Side-chain replacements in an antibody against a HicB-like antitoxin

The target is a protein from Pseudomonadota that contains a HicB-like antitoxin domain. The site on it is rich in aspartate and glutamate, with a few hydrophobic side chains among them, and spans strands, helices and loops.

Target sequence: MVNLSQYPFEIRPLDEEEGGGFLITFPDFSECISDGETQEEAIRNGLDALRETIAALESTGHPVPEPNSWPVGWIKR

The starting binder is an antibody Fv: VH: EVQLVQSGAEVKKPGASVKVSCKASGYTFTIFPMHWVRQAPGQGLEWIGYIKPLNGYATYRRKFQGRVTMTADTSTSTVYMELSSLRSEDTAVYYCARLDLNIFALDYWGQGTLVTVSS VL: DVQVTQSPSSLSASVGDRVTITCRSSQSIPKSDRYNTLSWYLHKPGKAPQLLIYETSNRASGVPDRFSGSGSGTDFTLTISSLQPEDFATYYCQQSMIRLLTFGQGTKVEIK

A model of the two together, with the target as the first chain:
Amino acid sequence: MVNLSQYPFEIRPLDEEEGGGFLITFPDFSECISDGETQEEAIRNGLDALRETIAALESTGHPVPEPNSWPVGWIKR
Amino acid sequence: EVQLVQSGAEVKKPGASVKVSCKASGYTFTIFPMHWVRQAPGQGLEWIGYIKPLNGYATYRRKFQGRVTMTADTSTSTVYMELSSLRSEDTAVYYCARLDLNIFALDYWGQGTLVTVSS
Amino acid sequence: DVQVTQSPSSLSASVGDRVTITCRSSQSIPKSDRYNTLSWYLHKPGKAPQLLIYETSNRASGVPDRFSGSGSGTDFTLTISSLQPEDFATYYCQQSMIRLLTFGQGTKVEIK
């Protein structure tokens, strides 16, 4: 059983100019974000995205970031 | 190679619906949002909305809310956009485009599908 | 609603000229917020749009170095340092928000 709770996330409300709802981000991953109309929906969508991102990294032979590792190279992509 | 291949041109009457497909290949279909953008004759590009293929979560520009539905079929790596209650101003070329989550930009586009709405 | 406004709407220039297109967003785009970004696209008739610049100033793969982008806040610029015959097209800036994308109205560049 994979315990995704070890990865921190941030939730931010989105104003009308951003399309409303909520953004969820996972700082350990460069490509793992999601959103939803409610916080609960954003978290559900975010956990789905996190599982899929980990699966994609594993299937392509890339290392899965450890919790709280914040990859330096991502910022300069 | 990333490719987005769209269905062929459509001619519709006002009040009908159209469903345009976009088949993806060359990447992990389920992790990249797919956006839809259109261009009416003589006009600029207009964003419609996006779908996340993994769970079918979609968000639409308010102007299209209630008339557009996006769906995805992960077994065929295909997204669909259905626009209902068609009007003459819906005549446009419709594009699917993949959002790259790393750069947050539309990096690959389909070839476009002309939808003509005429009586 | 968020608006993204391009200037000029069209221009005519000679091969070798330096061309500048500006884009103004009604909402400030913080440099540190990678989810609120400004991108530039090239669109030729009968072809799909092509990404040129992402995150204000980064060239997409395969884009010649004569294309450059700059700006911050609400004001952004696409520059073509030496216009080539293949550069005639309509150019669009596009603001990406998480749940909302907005294109500018476009700038048509014609070669004299």

Every structure here is computed, and every effect on binding is a prediction drawn from the modelled interface, with nothing measured. Numbering runs sequentially along each chain. Binder residues are marked heavy or light, and all others belong to the target.

Is the light Arg34Tyr variant predicted to outperform the starting design at binding? No, they perform about alike. In CDR-L1, the arginine hydrogen-bonds to the backbone of target Ser30, whereas the tyrosine rests against target Lys76. Light Tyr35 next door gains a hydrogen bond to target Arg12 and loses touch with Thr25, so gains and losses may cancel. The starting design remains the running best.

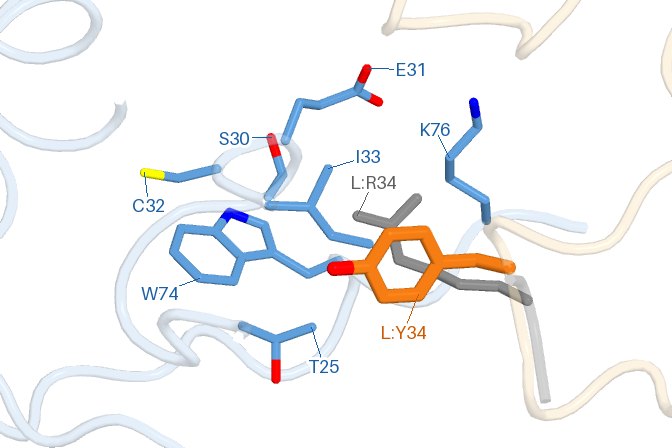
Light Arg34Tyr is shown near target Ser30 and Lys76, with the old side chain gray, the new one orange and target residues blue. The close-ups each come from a single predicted structure, whose polar contacts are dashed; the discussion ignores those that don't recur across predictions.

Does heavy Lys52Phe improve predicted binding, or is it a liability? It is a severe liability. This CDR-H2 lysine forms a salt bridge with target Asp35, and with phenylalanine the antibody cannot be placed reliably on the target. A bulky, nonpolar ring probably fits poorly beside that carboxylate.

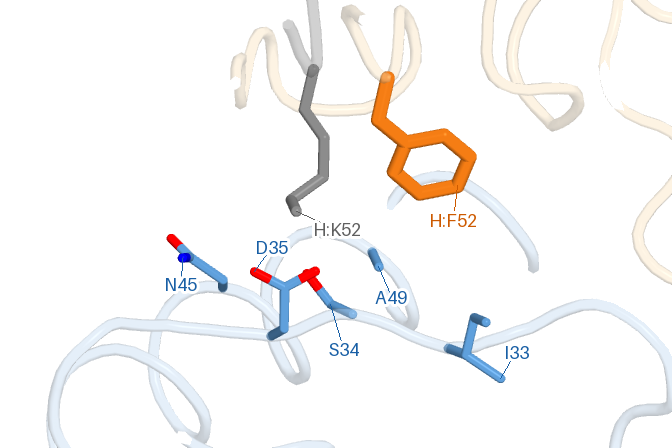
Heavy Lys52Phe is shown with target Ser34, Asp35 and Asn45.

With heavy Asn55Phe and light Arg99Ser together, is predicted binding increased, decreased or unchanged? It is greatly decreased. The CDR-H2 asparagine hydrogen-bonds to target Asn45 and Asp48. The CDR-L3 arginine forms salt bridges with target Asp35 and Glu37 and hydrogen bonds to the backbone from Glu18 to Gly20. The variant has no dependable bound arrangement, and either replacement could be responsible.

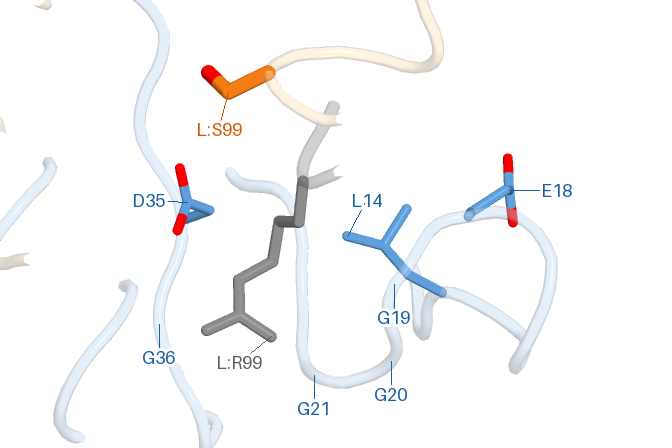
Light Arg99Ser is shown near target Gly19, Gly20 and Asp35, with the variant laid onto the earlier design's pose.

Is the light Met97Arg variant expected to bind better than the running best? No, they are about level, and methionine stays. This CDR-L3 residue lies against target Glu18, and arginine reaches Glu17 as well. It forms no salt bridge with either, which may be why the added charge brings no benefit.

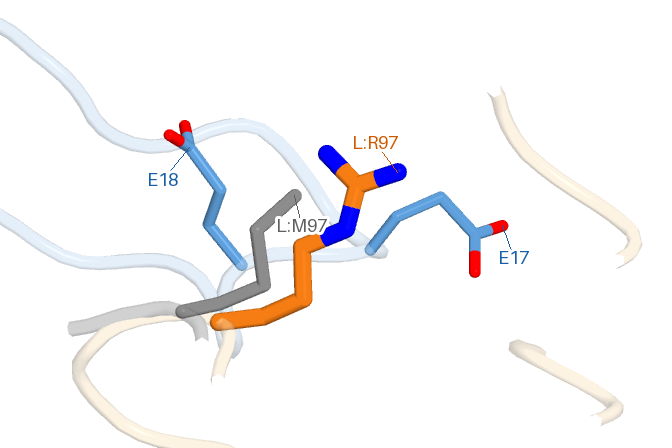
Light Met97Arg is shown beside target Glu17 and Glu18.

Do heavy Leu54Val and heavy Asp100Ser help or hinder modelled binding? They help, and both enter the running best. In CDR-H2, valine keeps the leucine's packing against target Asp48 and Glu52. Heavy position 100, in CDR-H3, has no consistent target contact before or after, while light Met97 gains contact with target Glu17. Removing a negative charge may suit so acidic a site, but the pair's effects cannot be separated.

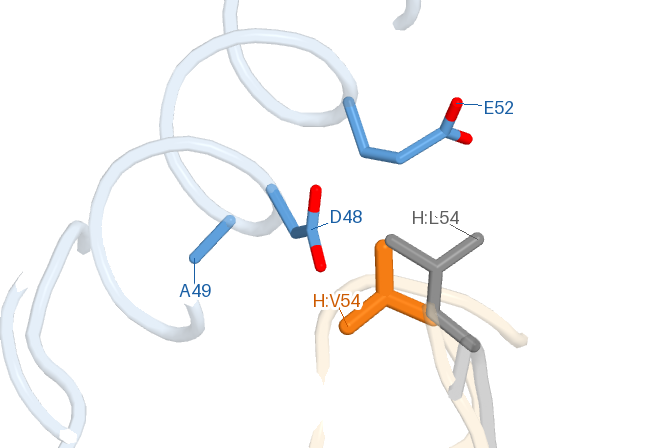
Heavy Leu54Val is shown with target Asp48, Ala49 and Glu52.

Does light Arg99Asn raise predicted binding, lower it or leave it unchanged? It lowers it sharply. No trustworthy model of the complex emerges. Asparagine can form hydrogen bonds, but it is neutral and probably too short to connect the backbone at target Gly19 and Gly20 with Asp35 and Glu37, as arginine does.

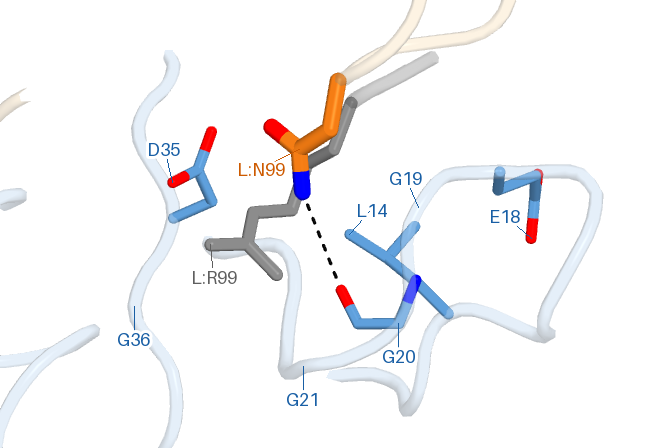
Light Arg99Asn is shown with target Gly19, Gly20 and Asp35.

Is light Met97Arg, made on the updated running best, predicted to outperform it? No, the two perform much alike. Methionine and arginine both lie against target Glu17 and Glu18, so little changes locally. A new contact between light Leu100 and target Glu17 brings no evident advantage, and the replacement is not kept.

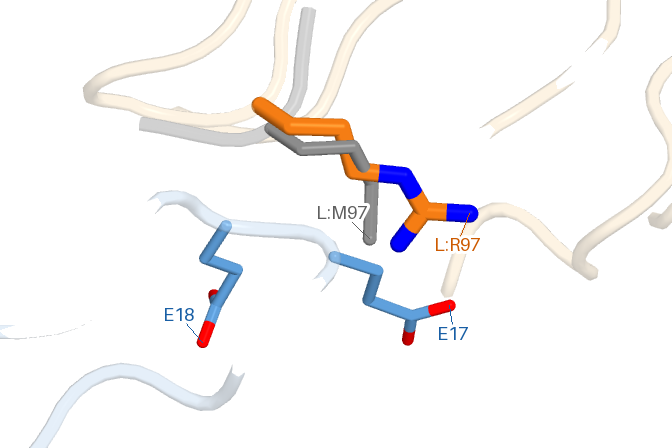
Light Met97Arg is drawn with target Glu17 and Glu18.

Is light Met97Ser an improvement or a liability for computed binding? It is an improvement and joins the running best. Serine stays against target Glu18 but lets go of Glu17, and neighboring light Ile98 picks up packing against target Asp35. A small polar side chain may let CDR-L3 settle more comfortably beside the glutamates.

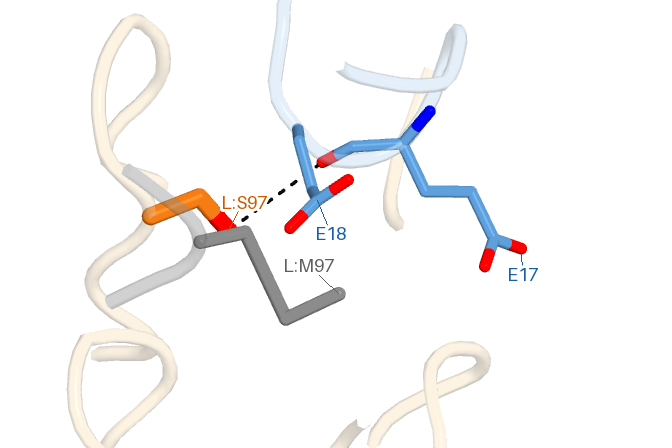
Light Met97Ser is shown beside target Glu17 and Glu18.

Is predicted binding increased, decreased or unchanged by heavy Leu101Phe? It is decreased. The CDR-H3 leucine touches target Glu31 and Ile33, but phenylalanine keeps only Ile33. The salt bridge from light Lys31 to target Asp15 also disappears, suggesting that the rigid ring disturbs the fit beyond its own position.

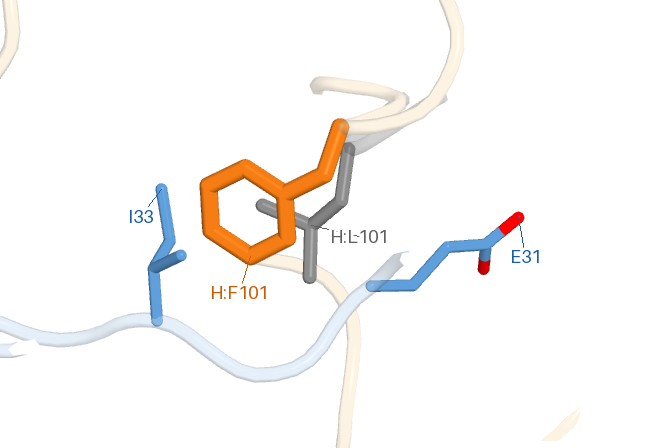
Heavy Leu101Phe is shown with target Glu31 and Ile33.

Does a variant with light Ser97Gly and light Ile98Gln outperform the running best in predicted binding? No, it underperforms. Glycine gives up the serine's contact with target Glu18. The isoleucine nestles against target Leu14, Leu23 and Asp35, whereas glutamine keeps only Leu23 and hydrogen-bonds to Arg12. The antibody also sits differently on the target. Lost hydrophobic packing, a looser loop or both could account for the decline.

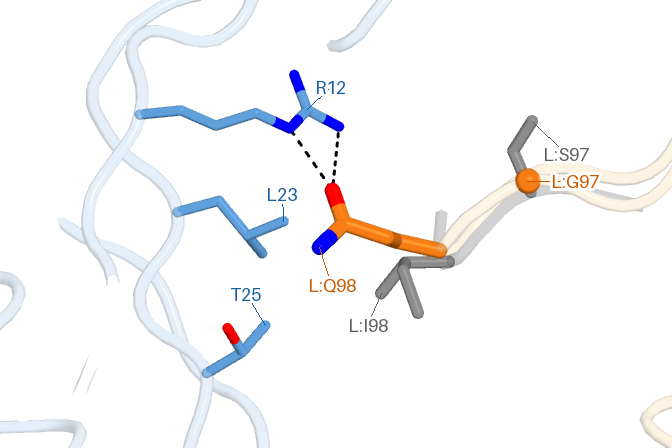
Light Ile98Gln and Ser97Gly are shown near target Arg12, Leu23 and Thr25, with the old binder laid onto the new pose.

Does heavy Tyr57His improve expected binding, or is it a liability? Neither, it is roughly neutral, and tyrosine stays. The CDR-H2 tyrosine hydrogen-bonds to target Asp35 and lies against Asp35, Glu41 and Asn45. Histidine loses Glu41 but adds hydrogen bonds to Asn45 and the Asp35 backbone. Meanwhile heavy Lys52 loses its hydrogen bond to target Ser34 and its salt bridge with Asp35, so one polar network seems to be traded for another.

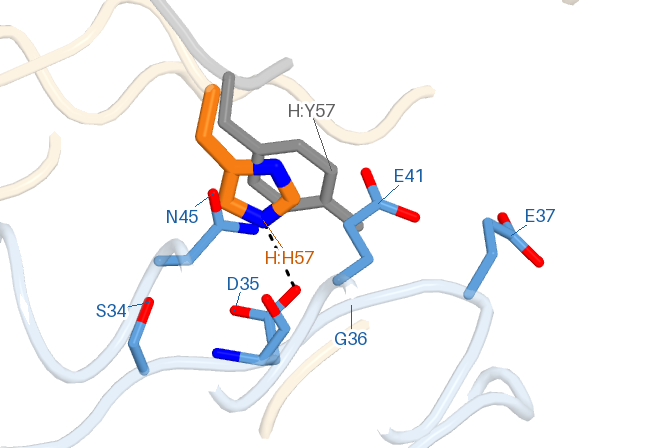
Heavy Tyr57His is shown with target Asp35, Glu41 and Asn45.

Does modelled binding rise, fall or hold steady with light Arg99His? It falls steeply. The antibody again finds no convincing placement. Histidine is shorter than arginine and mostly uncharged at neutral pH, so it is unlikely to sustain the salt bridges with target Asp35 and Glu37.

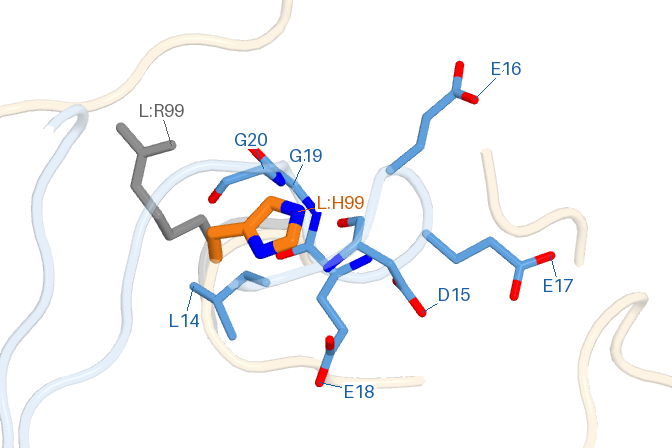
Light Arg99His is shown near target Leu14, Glu18 and Gly19, with the variant laid onto the earlier design's pose.

Is the light Ile98Ser variant predicted to bind better than the running best? No, it does worse. Serine hydrogen-bonds to target Arg12 and Glu18 and still touches Leu14, but gives up the isoleucine's packing against Leu23 and Asp35. Light Lys31 also loses its salt bridge with target Asp15. New polar bonds apparently do not repay the loss of hydrophobic bulk here.

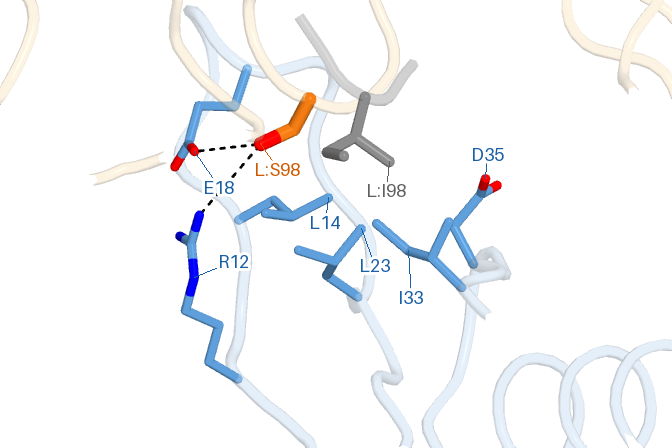
Light Ile98Ser is shown with target Arg12, Leu14, Glu18 and Leu23.

Does heavy Tyr57Val benefit or harm predicted binding? It benefits binding, and valine is carried into the running best. It only grazes target Asn45, abandoning the tyrosine's contacts with Asp35 and Glu41. Heavy Lys52 loses its hydrogen bond to target Ser34, and light Asp1 comes near the like-charged target Glu16. These contacts do not explain the gain.

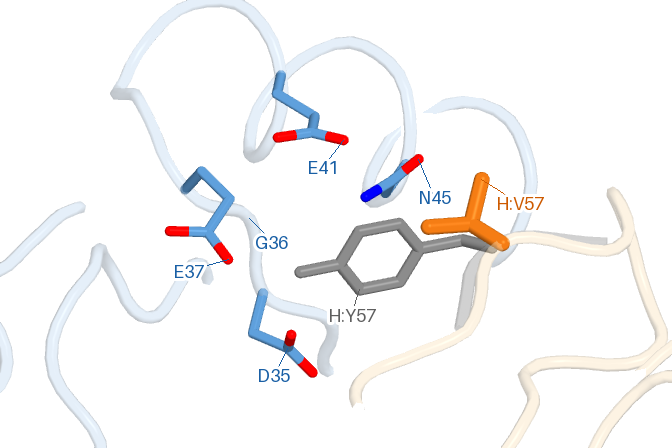
Heavy Tyr57Val is shown with target Asp35, Glu41 and Asn45.

Is computed binding increased, decreased or unchanged with heavy Asn55Tyr? It is greatly decreased. Tyrosine still leans on target Asp48 but lacks the asparagine's hydrogen bonds to Asn45 and Asp48, and heavy Val54 loses contact with Asp48 too. The compact amide seems to match this helix in a way the large ring cannot.

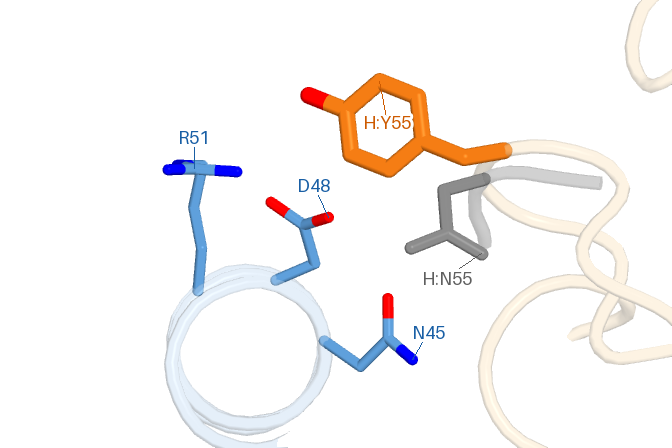
Heavy Asn55Tyr is shown with target Asn45, Asp48 and Arg51.

Is the heavy Thr30Gln variant expected to outperform the running best? No, it underperforms. In CDR-H1, threonine and glutamine each hydrogen-bond to target Glu52 and rest against it. Farther away, light Leu100 loses contact with target Glu17, but the local contacts offer no clear reason for the decline.

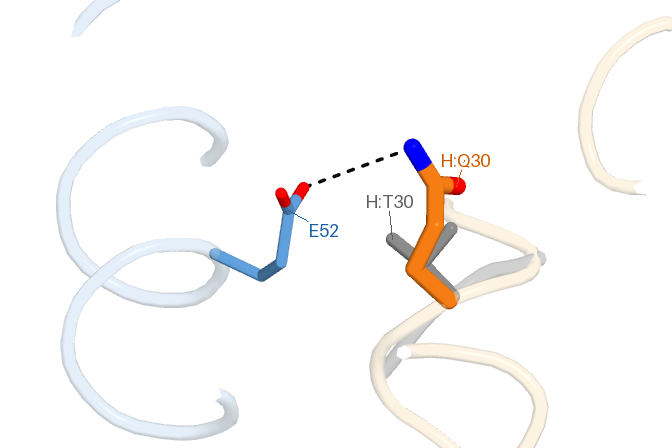
Heavy Thr30Gln is shown beside target Glu52.

Do heavy Tyr50Asn and light Arg99Leu improve predicted binding, or are they a liability? They are a severe liability. In the running best, the CDR-H2 tyrosine hydrogen-bonds to target Asp35, which the arginine also engages. The variant's position on the target is uncertain. Leucine cannot form salt bridges and asparagine may not reach Asp35, though the share of each in the loss is unknown.

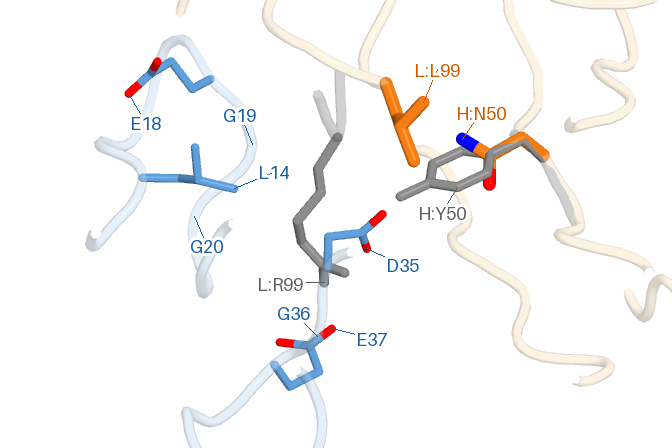
Light Arg99Leu and heavy Tyr50Asn are shown near target Asp35 and Glu37, with the variant laid onto the earlier design's pose.

Does light Ser97Lys strengthen predicted binding, weaken it or leave it unchanged? It weakens it greatly. Lysine touches target Glu17 as well as Glu18 but forms no salt bridge. Although heavy Phe104 and light Arg99 gain contacts, light Lys31 loses its hold on target Asp15 and Glu18, and light Ile98 leaves Asp35. The long side chain may displace its neighbors, but length and charge alone do not explain so large a loss, since arginine does about as well as methionine here.

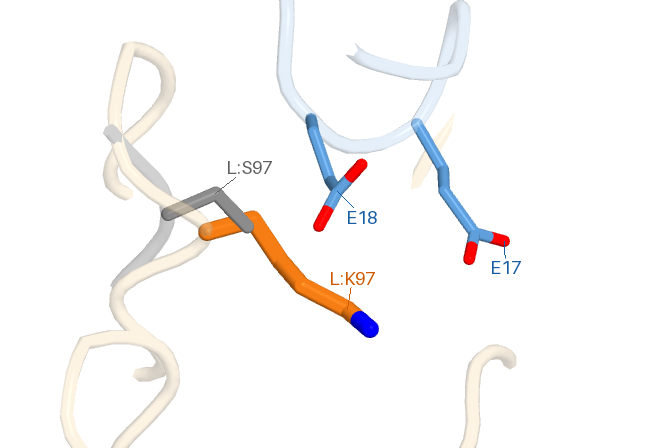
Light Ser97Lys is shown beside target Glu17 and Glu18.

The best design overall carries heavy Leu54Val, heavy Tyr57Val, heavy Asp100Ser and light Met97Ser. It is predicted to bind far better than the starting design, and its interface is modelled with confidence.

Final sequence: VH: EVQLVQSGAEVKKPGASVKVSCKASGYTFTIFPMHWVRQAPGQGLEWIGYIKPVNGVATYRRKFQGRVTMTADTSTSTVYMELSSLRSEDTAVYYCARLSLNIFALDYWGQGTLVTVSS VL: DVQVTQSPSSLSASVGDRVTITCRSSQSIPKSDRYNTLSWYLHKPGKAPQLLIYETSNRASGVPDRFSGSGSGTDFTLTISSLQPEDFATYYCQQSSIRLLTFGQGTKVEIK

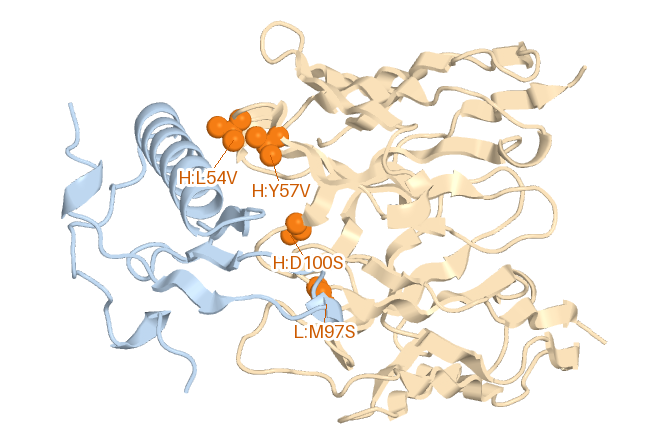
The whole final complex is shown with the target pale blue, the binder pale orange and the side chains that differ from the start as orange spheres.

Against this target, the predictions favor well-placed positive charges and hydrogen-bond donors around Asp35. Arginine at light 99 links target Asp35 and Glu37 to the nearby backbone, and every variant lacking it fares far worse. Lysine at heavy 52 and tyrosine at heavy 50 also engage Asp35, although the tyrosine is never tested alone. Along the target helix, the favored residues are asparagine at heavy 55, bonding to Asn45 and Asp48, and threonine at heavy 30, bonding to Glu52.

The hydrophobic part of the site is best met by branched aliphatic side chains, with light Ile98 against target Leu14 and Leu23 and heavy Leu101 against Ile33. Elsewhere the predictions favor compact residues: serine at light 97, valine at heavy 57, and the pairing of valine at heavy 54 with serine at heavy 100. They argue against aromatic rings at heavy 52, 55 and 101, polar replacements at light 98, glutamine at heavy 30 and lysine at light 97. Even on this acidic surface, placing a positive charge next to glutamates is not enough to improve predicted binding.